# Reading an antibody interface with a Cetobacterium glutaredoxin family protein

The target, a glutaredoxin family protein from Cetobacterium: MKIILFTLPTCKYCIPAKELLNDRKDIKIINLESHEELAIKYGIRSVPTLIEERCNEFKSYVGLDQIQEFIKKNTYSKPCCKDN

The starting antibody Fv: VH: QVQLQQPGADLVRPGVSVKLSCKASGYTFTSYNINWVKQRPGQGLEWIGMIRSSDGAKRLSQKFKDKATLTVDKSSSTAYMQLSSPTSEDSAVYYCARFSFLKPDEGYWGQGTLVTVSA VL: DIVLTQSPASLTVSLGQRATISCRASKSFEYVDPPDLEWYQQKPGQPPKLLIYRASNLASGIPARFSGSGSRTDFTLTINPVEADDVATYYCQQGVNPSLTFGGGTKLEIK

Co-folded model of the target and the binder:
């Protein structure tokens, strides 16, 4: 499972989103200004957006309020693994 | 130039799974996601889910998680949606689409496939 | 899911007049920048066509008589002046988790 926070430099709510996730070393923060291809890949339509990706599925948390809901779940990233 | 080609119609018997196709052309297929949208006759639009063409990672609407299965075939630049156990409620037009994202005018729609489940 | 409620469900106007279509979201887009709300036009037998993206940006090739506005929970599509080619159903759409959702649609008819 990968966890990625997508941001833009001029984004009003991106600084608070980074601060909420400051302690999370398992979360990668990506500035979309230099990574437009990733916005397309993950279907990013707005910032801040947090993506939680598990194997063949991904879930998005769009905006500061949904990122706060993600934090309440207390979810941590881990390598993708098969169930058998 | 960008095109999403869908068959115009598919007649389906109840309970027999059907697999709908969406063939992409005019762009690099693996660089974009494909979305699927349902529209019943005379009714509005419902998002089913989307699939990342590069590796098949997907996001499904909760309503359709047990009804629809999304796949891609990169070698043919084709996305698929399979409807399991079709009923009359599944009779609809099904669109594939590349939705608009951060940049303007990146949204494209197929012409839709009319699925009719015989009662 | 975020529910989008459009009003009115149908609208009849005279040619050359102004049409106003409302879309209200069940949750505010306050915590995103910009708001992820789109407007689509759909004519019978055709796929939806993008008119407005991110609440207020006119899509390429769309006439300037179409405009969008709004923020938070309340968004508006305006057609001014209305032309015969505008007979269609109009949908708002949002892309906020957990699902993309569409409004119920507004049919525009000409007297």

Numbering runs sequentially along each chain. Binder residues carry VH or VL, and all others belong to the target.

At the site, VH meets the helix bearing Ile40 and Lys41 and the strand around Phe58. VL covers Tyr13 and the stretch from Val62 to Asp65. Both chains reach Arg45, which projects from a target loop.

Every structure here, and every verdict on whether binding rises, falls or holds, comes from computation rather than measurement. Each variant is built on the best design so far and compared with it.

## VL Asp36→Glu, Glu38→Tyr and Val96→Thr

Is this variant a weaker or stronger partner for the target? Apparently neither, by prediction, so the starting design stays.

VL Asp36 in CDR-L1 and nearby VL Glu38 formed salt bridges with Arg45. Now VL Glu36 only packs against Arg45 and Ser46, VL Tyr38 finds no steady partner, and VL Thr96 gives up the packing on Val62. New contacts from VH Phe101 to Leu8 and Ser46 may compensate.

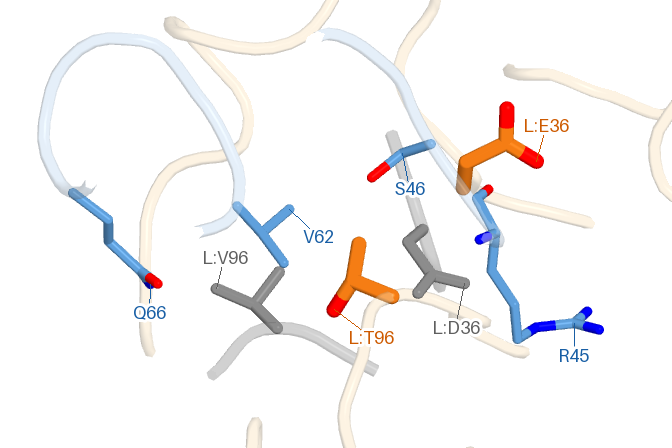
VL Asp36→Glu and Val96→Thr near Arg45, Ser46 and Val62, with old side chains gray, new ones orange and target residues blue. Here and below, any dashes link polar atoms that lie close in one sampled model; a bond that most other predictions lack is treated as absent in the text.

## VH Arg52→Glu with VL Asp36→Tyr and Gly95→Glu

Suppose these mutations were present. Would the antibody become a poorer binder? Yes, a far poorer one is predicted.

No reliable pose emerges, so we can reason only from the old contacts. VH Arg52 in CDR-H2 paired with Glu53, which a glutamate would probably repel. VL Tyr36 removes a charge partner of Arg45, and VL Glu95 adds bulk nearby.

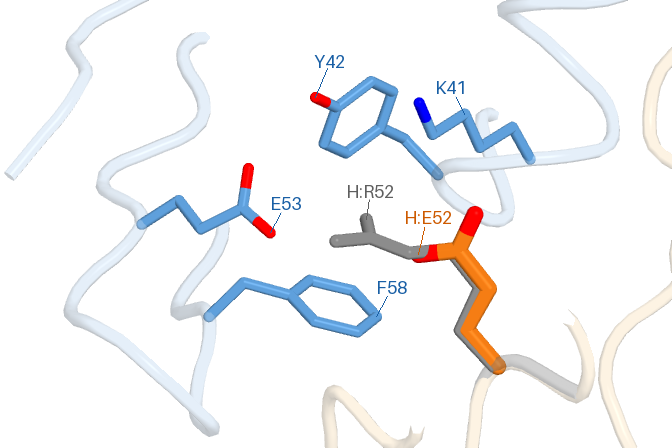
VH Arg52→Glu laid onto the earlier pose, beside Lys41, Glu53 and Phe58.

## VH Asp55→Thr and Lys103→Arg

If this pair went in, would the complex be more or less stable? Less stable, the model says.

VH Asp55 sat close to the like charge of Glu53, while VH Lys103 in CDR-H3 formed a salt bridge with Glu36. Removing a repulsion and keeping a positive charge both sound reasonable, but the variant's placement is uncertain and the old contacts do not explain the loss.

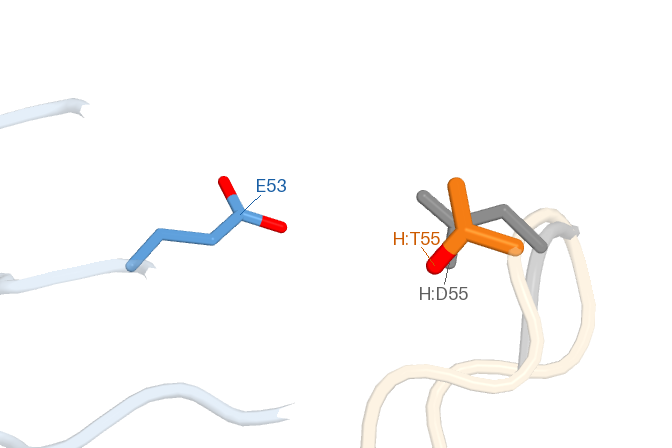
VH Asp55→Thr laid onto the earlier pose, beside Glu53.

## VH Leu102→Tyr and Lys103→Tyr

Where does this variant land relative to the best design so far? Below it in predicted binding.

VH Leu102 rested on Ala39, and VH Lys103 paired with Glu36. Adjacent tyrosines remove that charge pairing and may crowd the helix, although there is no trustworthy pose to confirm this.

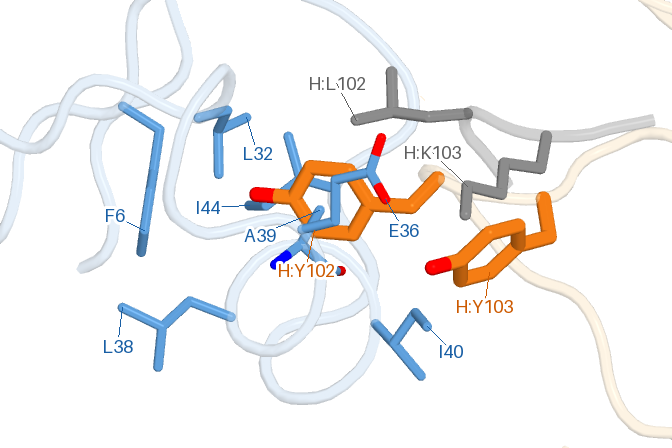
VH Leu102→Tyr and Lys103→Tyr laid onto the earlier pose, near Glu36, Ala39 and Ile40.

## VH Tyr32→His and Asp105→Gly

A quick check on this pair: gain, loss or wash? A predicted gain, and both mutations are carried forward.

VH His32 in CDR-H1 packs on Ile40 as tyrosine did, and VH position 105 has no steady target contact either way. Elsewhere, the backbone of VH Gly56 and Ala57 now hydrogen-bonds to Asn56, replacing a packing contact. Glycine might let CDR-H3 settle differently, but neither mutation can be credited alone.

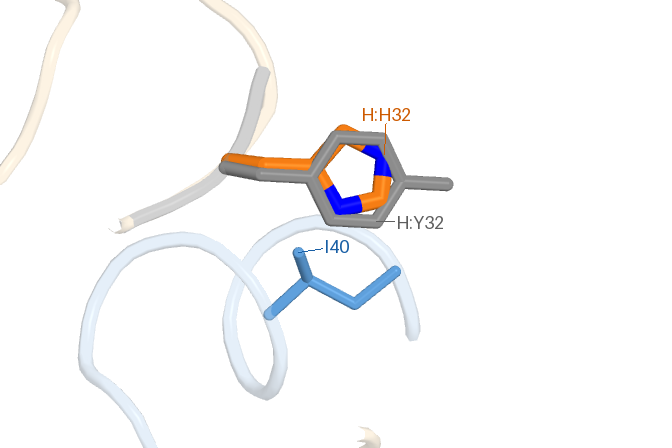
VH Tyr32→His beside Ile40.

## VH Ser100→Gly and VL Asp36→Leu

What do these mutations do to affinity for the target? They are expected to lower it.

VH position 100 only grazes Arg45, before and after. VL Leu36 packs on Arg45 and Ser46 but cannot form aspartate's salt bridge, and VH Asn33 loses its hydrogen bond to the Ile40 backbone. The missing charge or a floppier CDR-H3 could be responsible.

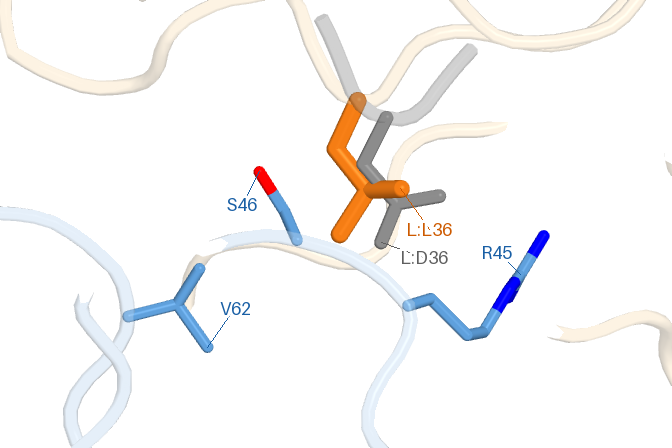
VL Asp36→Leu near Arg45, Ser46 and Val62.

## VH Arg59→His and Phe101→Tyr with VL Asn97→Gly

Is this variant a weaker or stronger partner? Much stronger in the model, and it becomes the best design so far.

VH His59 keeps the packing on Phe58 but lets go of Ser60. VH Tyr101 in CDR-H3 lies on Ile40 and Gly43 as phenylalanine did, and VL position 97 in CDR-L3 still just brushes Gln66. VH Arg52 gains a hydrogen bond to the Lys41 backbone. These modest shifts do not readily account for so large a gain.

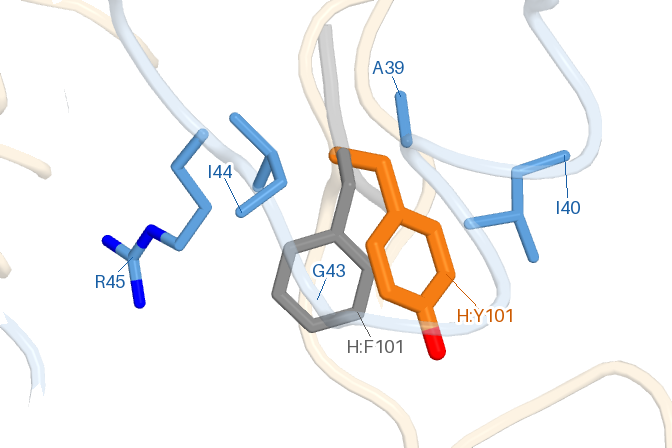
VH Phe101→Tyr near Ile40, Gly43 and Arg45.

## VL Pro98→Tyr

Suppose VL Pro98→Tyr were present. Would binding suffer? No, it is predicted to be about as good as before, and proline stays.

Neither residue at this CDR-L3 position holds a steady target contact, which may explain the tolerance. The bond from VH Arg52 to the Lys41 backbone disappears without evident cost.

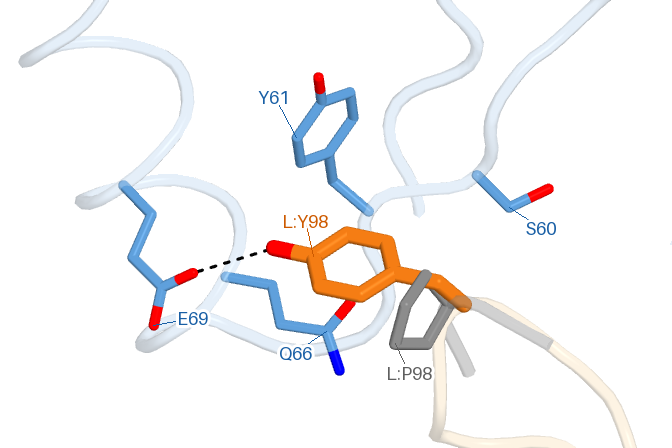
VL Pro98→Tyr with Ser60, Tyr61, Gln66 and Glu69.

## VL Gly95→Ile

With VL Gly95→Ile, would the complex be more or less stable? Far less stable, by prediction.

The CDR-L3 glycine only skimmed Arg45 and Val62. Isoleucine packs on Arg45, and new backbone hydrogen bonds reach Arg45 and Ser46. Yet VH Asn33 and Arg52 lose their bonds to the helix backbone at Ile40 and Lys41. A side chain here probably pushes the target out of its seat, which would also fit the earlier variant containing VL Glu95.

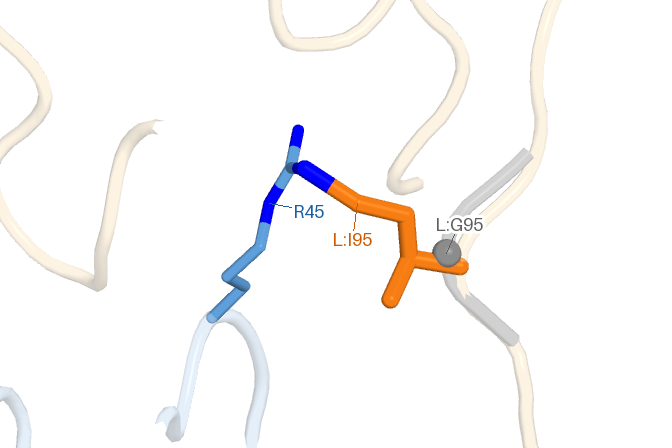
VL Gly95→Ile beside Arg45.

## VH Tyr101→Phe with VL Gly97→Phe and Pro98→Tyr

Where does this combination land against the best design so far? Far below it, as computed.

VH Phe101 keeps the contacts with Ile40 and Gly43, VL Phe97 now packs on Gln66, and VL Tyr98 reaches Tyr61. Meanwhile VH Asn33 releases the Ile40 backbone and VH Arg52 that of Lys41. Since VL Tyr98 was harmless alone, suspicion falls on the lost hydroxyl at VH 101, bulk at VL 97, or the combination.

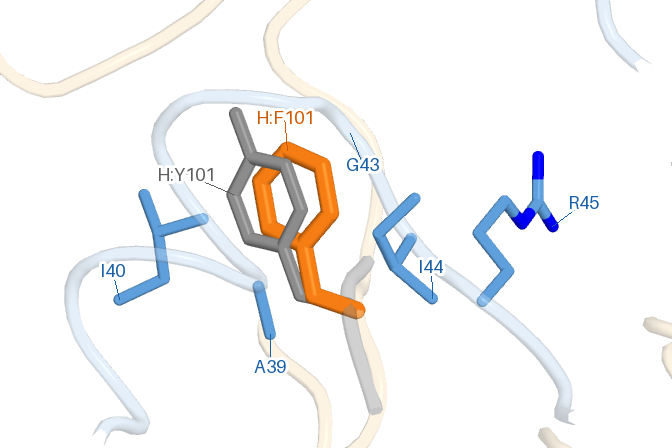
VH Tyr101→Phe near Ile40, Gly43 and Arg45.

## VH His59→Arg

Is VH His59→Arg a gain, a loss or a wash? A predicted gain, and arginine is carried forward.

Both residues pack on Phe58, though arginine's long chain may cover the ring better. VH Ala57 regains its contact with Phe58, while VL Glu30 loses a backbone hydrogen bond to Tyr13. Because this reversal helps, the earlier large gain probably came from VH Tyr101, VL Gly97 or both.

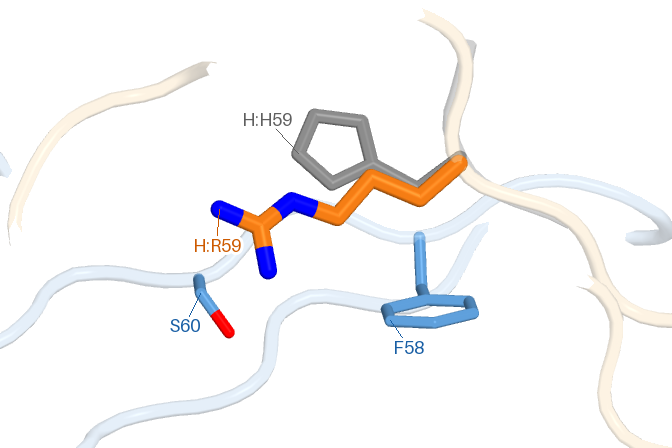
VH His59→Arg beside Phe58 and Ser60.

## VH Asn33→Glu and Lys58→Thr with VL Asp36→Leu

What do these mutations do to affinity? They lower it sharply in the model.

VH Asn33 in CDR-H1 hydrogen-bonded to the backbone of Ile40 and Lys41. A charged glutamate cannot donate to backbone carbonyls, and VH Glu33 merely grazes Gly43. VL Leu36 again forfeits the Arg45 salt bridge. VH Thr58 preserves the backbone pairing with Asn56 and Phe58, making it the least likely culprit.

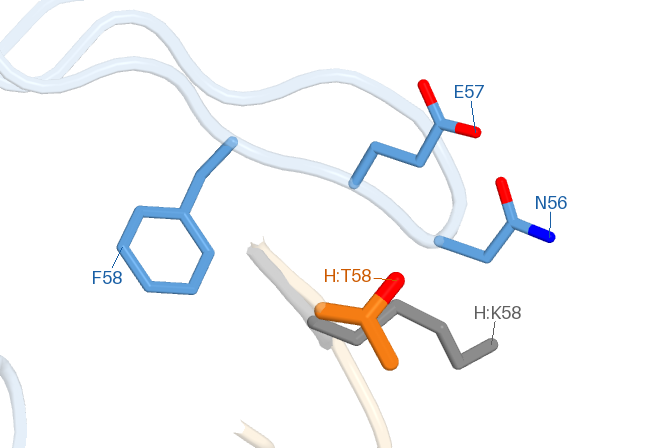
VH Lys58→Thr alongside Asn56, Glu57 and Phe58.

## VH Ser31→Asn and Met50→Leu with VL Asp36→Gly

Is this variant a weaker or stronger partner? Weaker, the prediction suggests.

VH Asn31 stays at the fringe of Ile40 and Lys41, and VH Leu50 packs on Phe58 as methionine did. VL Gly36 trades packing and a salt bridge with Arg45 for a backbone hydrogen bond to Ser46. That trade is a plausible cause, though it is not tested alone.

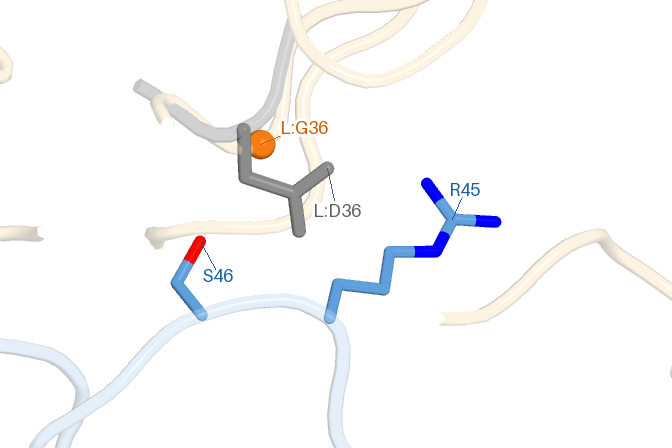
VL Asp36→Gly beside Arg45 and Ser46.

## VH Ala57→Thr and VL Asp33→Trp

Suppose this pair were present. Would the antibody bind more poorly? No, its predicted binding is about the same, and neither mutation is kept.

VH Thr57 extends its packing from Phe58 to Asn56 and Glu57. VL Trp33 in CDR-L1 reaches Leu8 and preserves the backbone bond with Val47, while VH Tyr101 slips off Gly43. Both positions seem to have room, but filling it brings no net benefit.

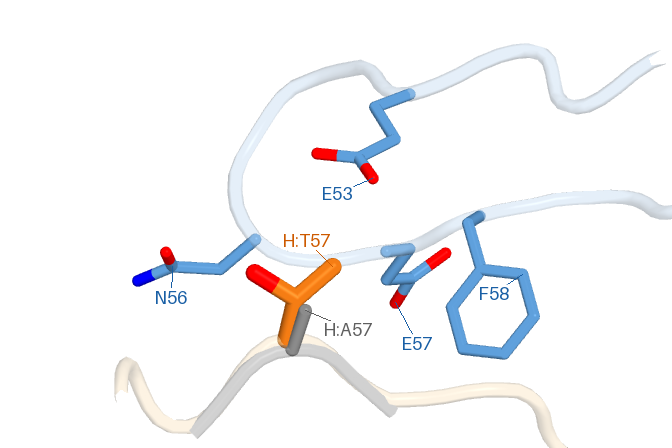
VH Ala57→Thr near Asn56, Glu57 and Phe58.

## VH Phe99→Ser with VL Tyr31→Phe and Asp33→Pro

If these went in, would the complex be more or less stable? It is modelled as less stable.

VH position 99 remains marginal to Arg45. VL Phe31 still packs on Tyr13, Leu64 and Asp65 but loses the backbone bond with Leu64. VL Pro33 touches Tyr13 and drops the bond with Val47. Unlike tryptophan, proline has no backbone NH and restricts the loop, which may disturb this pairing. VH Asn33 also loses its hold on the helix.

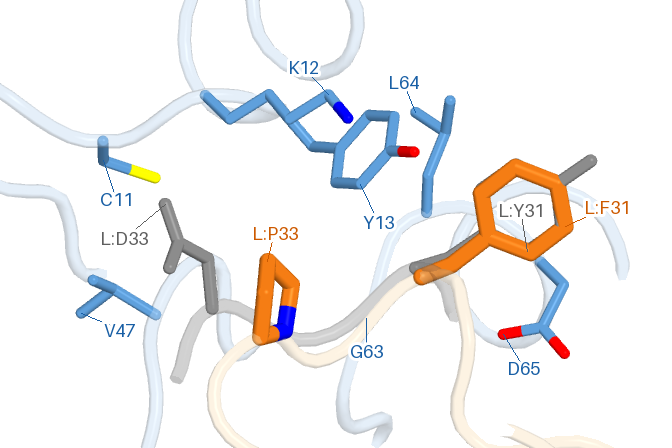
VL Tyr31→Phe and Asp33→Pro near Tyr13, Val47, Leu64 and Asp65.

## VL Asp36→Trp and Val96→Lys

Where does this variant land relative to the best design so far? Below it in predicted affinity.

VL Lys96 keeps valine's contacts with Val62 and Gln66, adding a salt bridge with Asp65 and a hydrogen bond to the Val62 backbone. VL Trp36 packs on Arg45 and Val62 but gives up the salt bridge, and VH Leu102 leaves Leu8. The added contacts may not repay the lost charge and extra bulk.

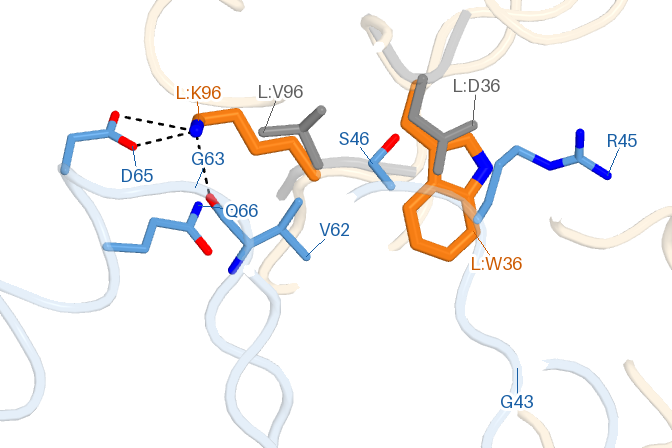
VL Val96→Lys and Asp36→Trp near Arg45, Val62, Asp65 and Gln66.

## The final design

The best design overall carries VH Tyr32→His, Phe101→Tyr and Asp105→Gly with VL Asn97→Gly, and VH position 59 is back to arginine. Its interface is confidently modelled, and it is predicted to bind far better than the start.

Its sequence: VH: QVQLQQPGADLVRPGVSVKLSCKASGYTFTSHNINWVKQRPGQGLEWIGMIRSSDGAKRLSQKFKDKATLTVDKSSSTAYMQLSSPTSEDSAVYYCARFSYLKPGEGYWGQGTLVTVSA VL: DIVLTQSPASLTVSLGQRATISCRASKSFEYVDPPDLEWYQQKPGQPPKLLIYRASNLASGIPARFSGSGSRTDFTLTINPVEADDVATYYCQQGVGPSLTFGGGTKLEIK

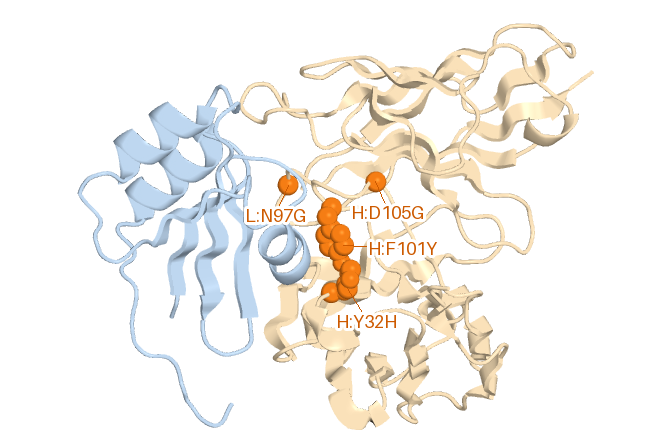
The final complex, with the target pale blue, the binder pale orange and side chains that differ from the start as orange spheres.

## What this target wants from a binder

The predictions favor an acidic, uncrowded setting for Arg45, supplied by VL Asp36 and Glu38 with a hydrogen bond from VL Gln93. Every variant with an uncharged VL 36 fares worse, though always alongside other mutations. The variant with glutamate there holds level without the salt bridges, so charge may matter more than exact pairing.

On the target helix, they favor a hydrogen-bond donor at VH Asn33, rings at VH His32 and Tyr101 against Ile40, and a positive VH Arg52 that also reaches Glu53. VH Leu102 lies on Leu8 and Arg45, with VH Lys103 beside Glu36. Phe58 is covered by VH Met50, Ala57 and Arg59, where arginine does better than histidine.

The favored designs also pair backbones, VH Lys58 with Asn56 and Phe58, VL Tyr31 with Leu64, and VL Asp33 with Val47, while nonpolar VL Val32 and Val96 cover Val62.

The clearest thing to avoid is bulk in place of VL Gly95. With less certainty, the predictions also disfavor a large residue at VL 97, proline at VL 33, acids at VH 33 or 52, and paired tyrosines at VH 102 and 103. Extra contacts alone are a poor guide to predicted binding, especially when they come at the expense of those already seating the target.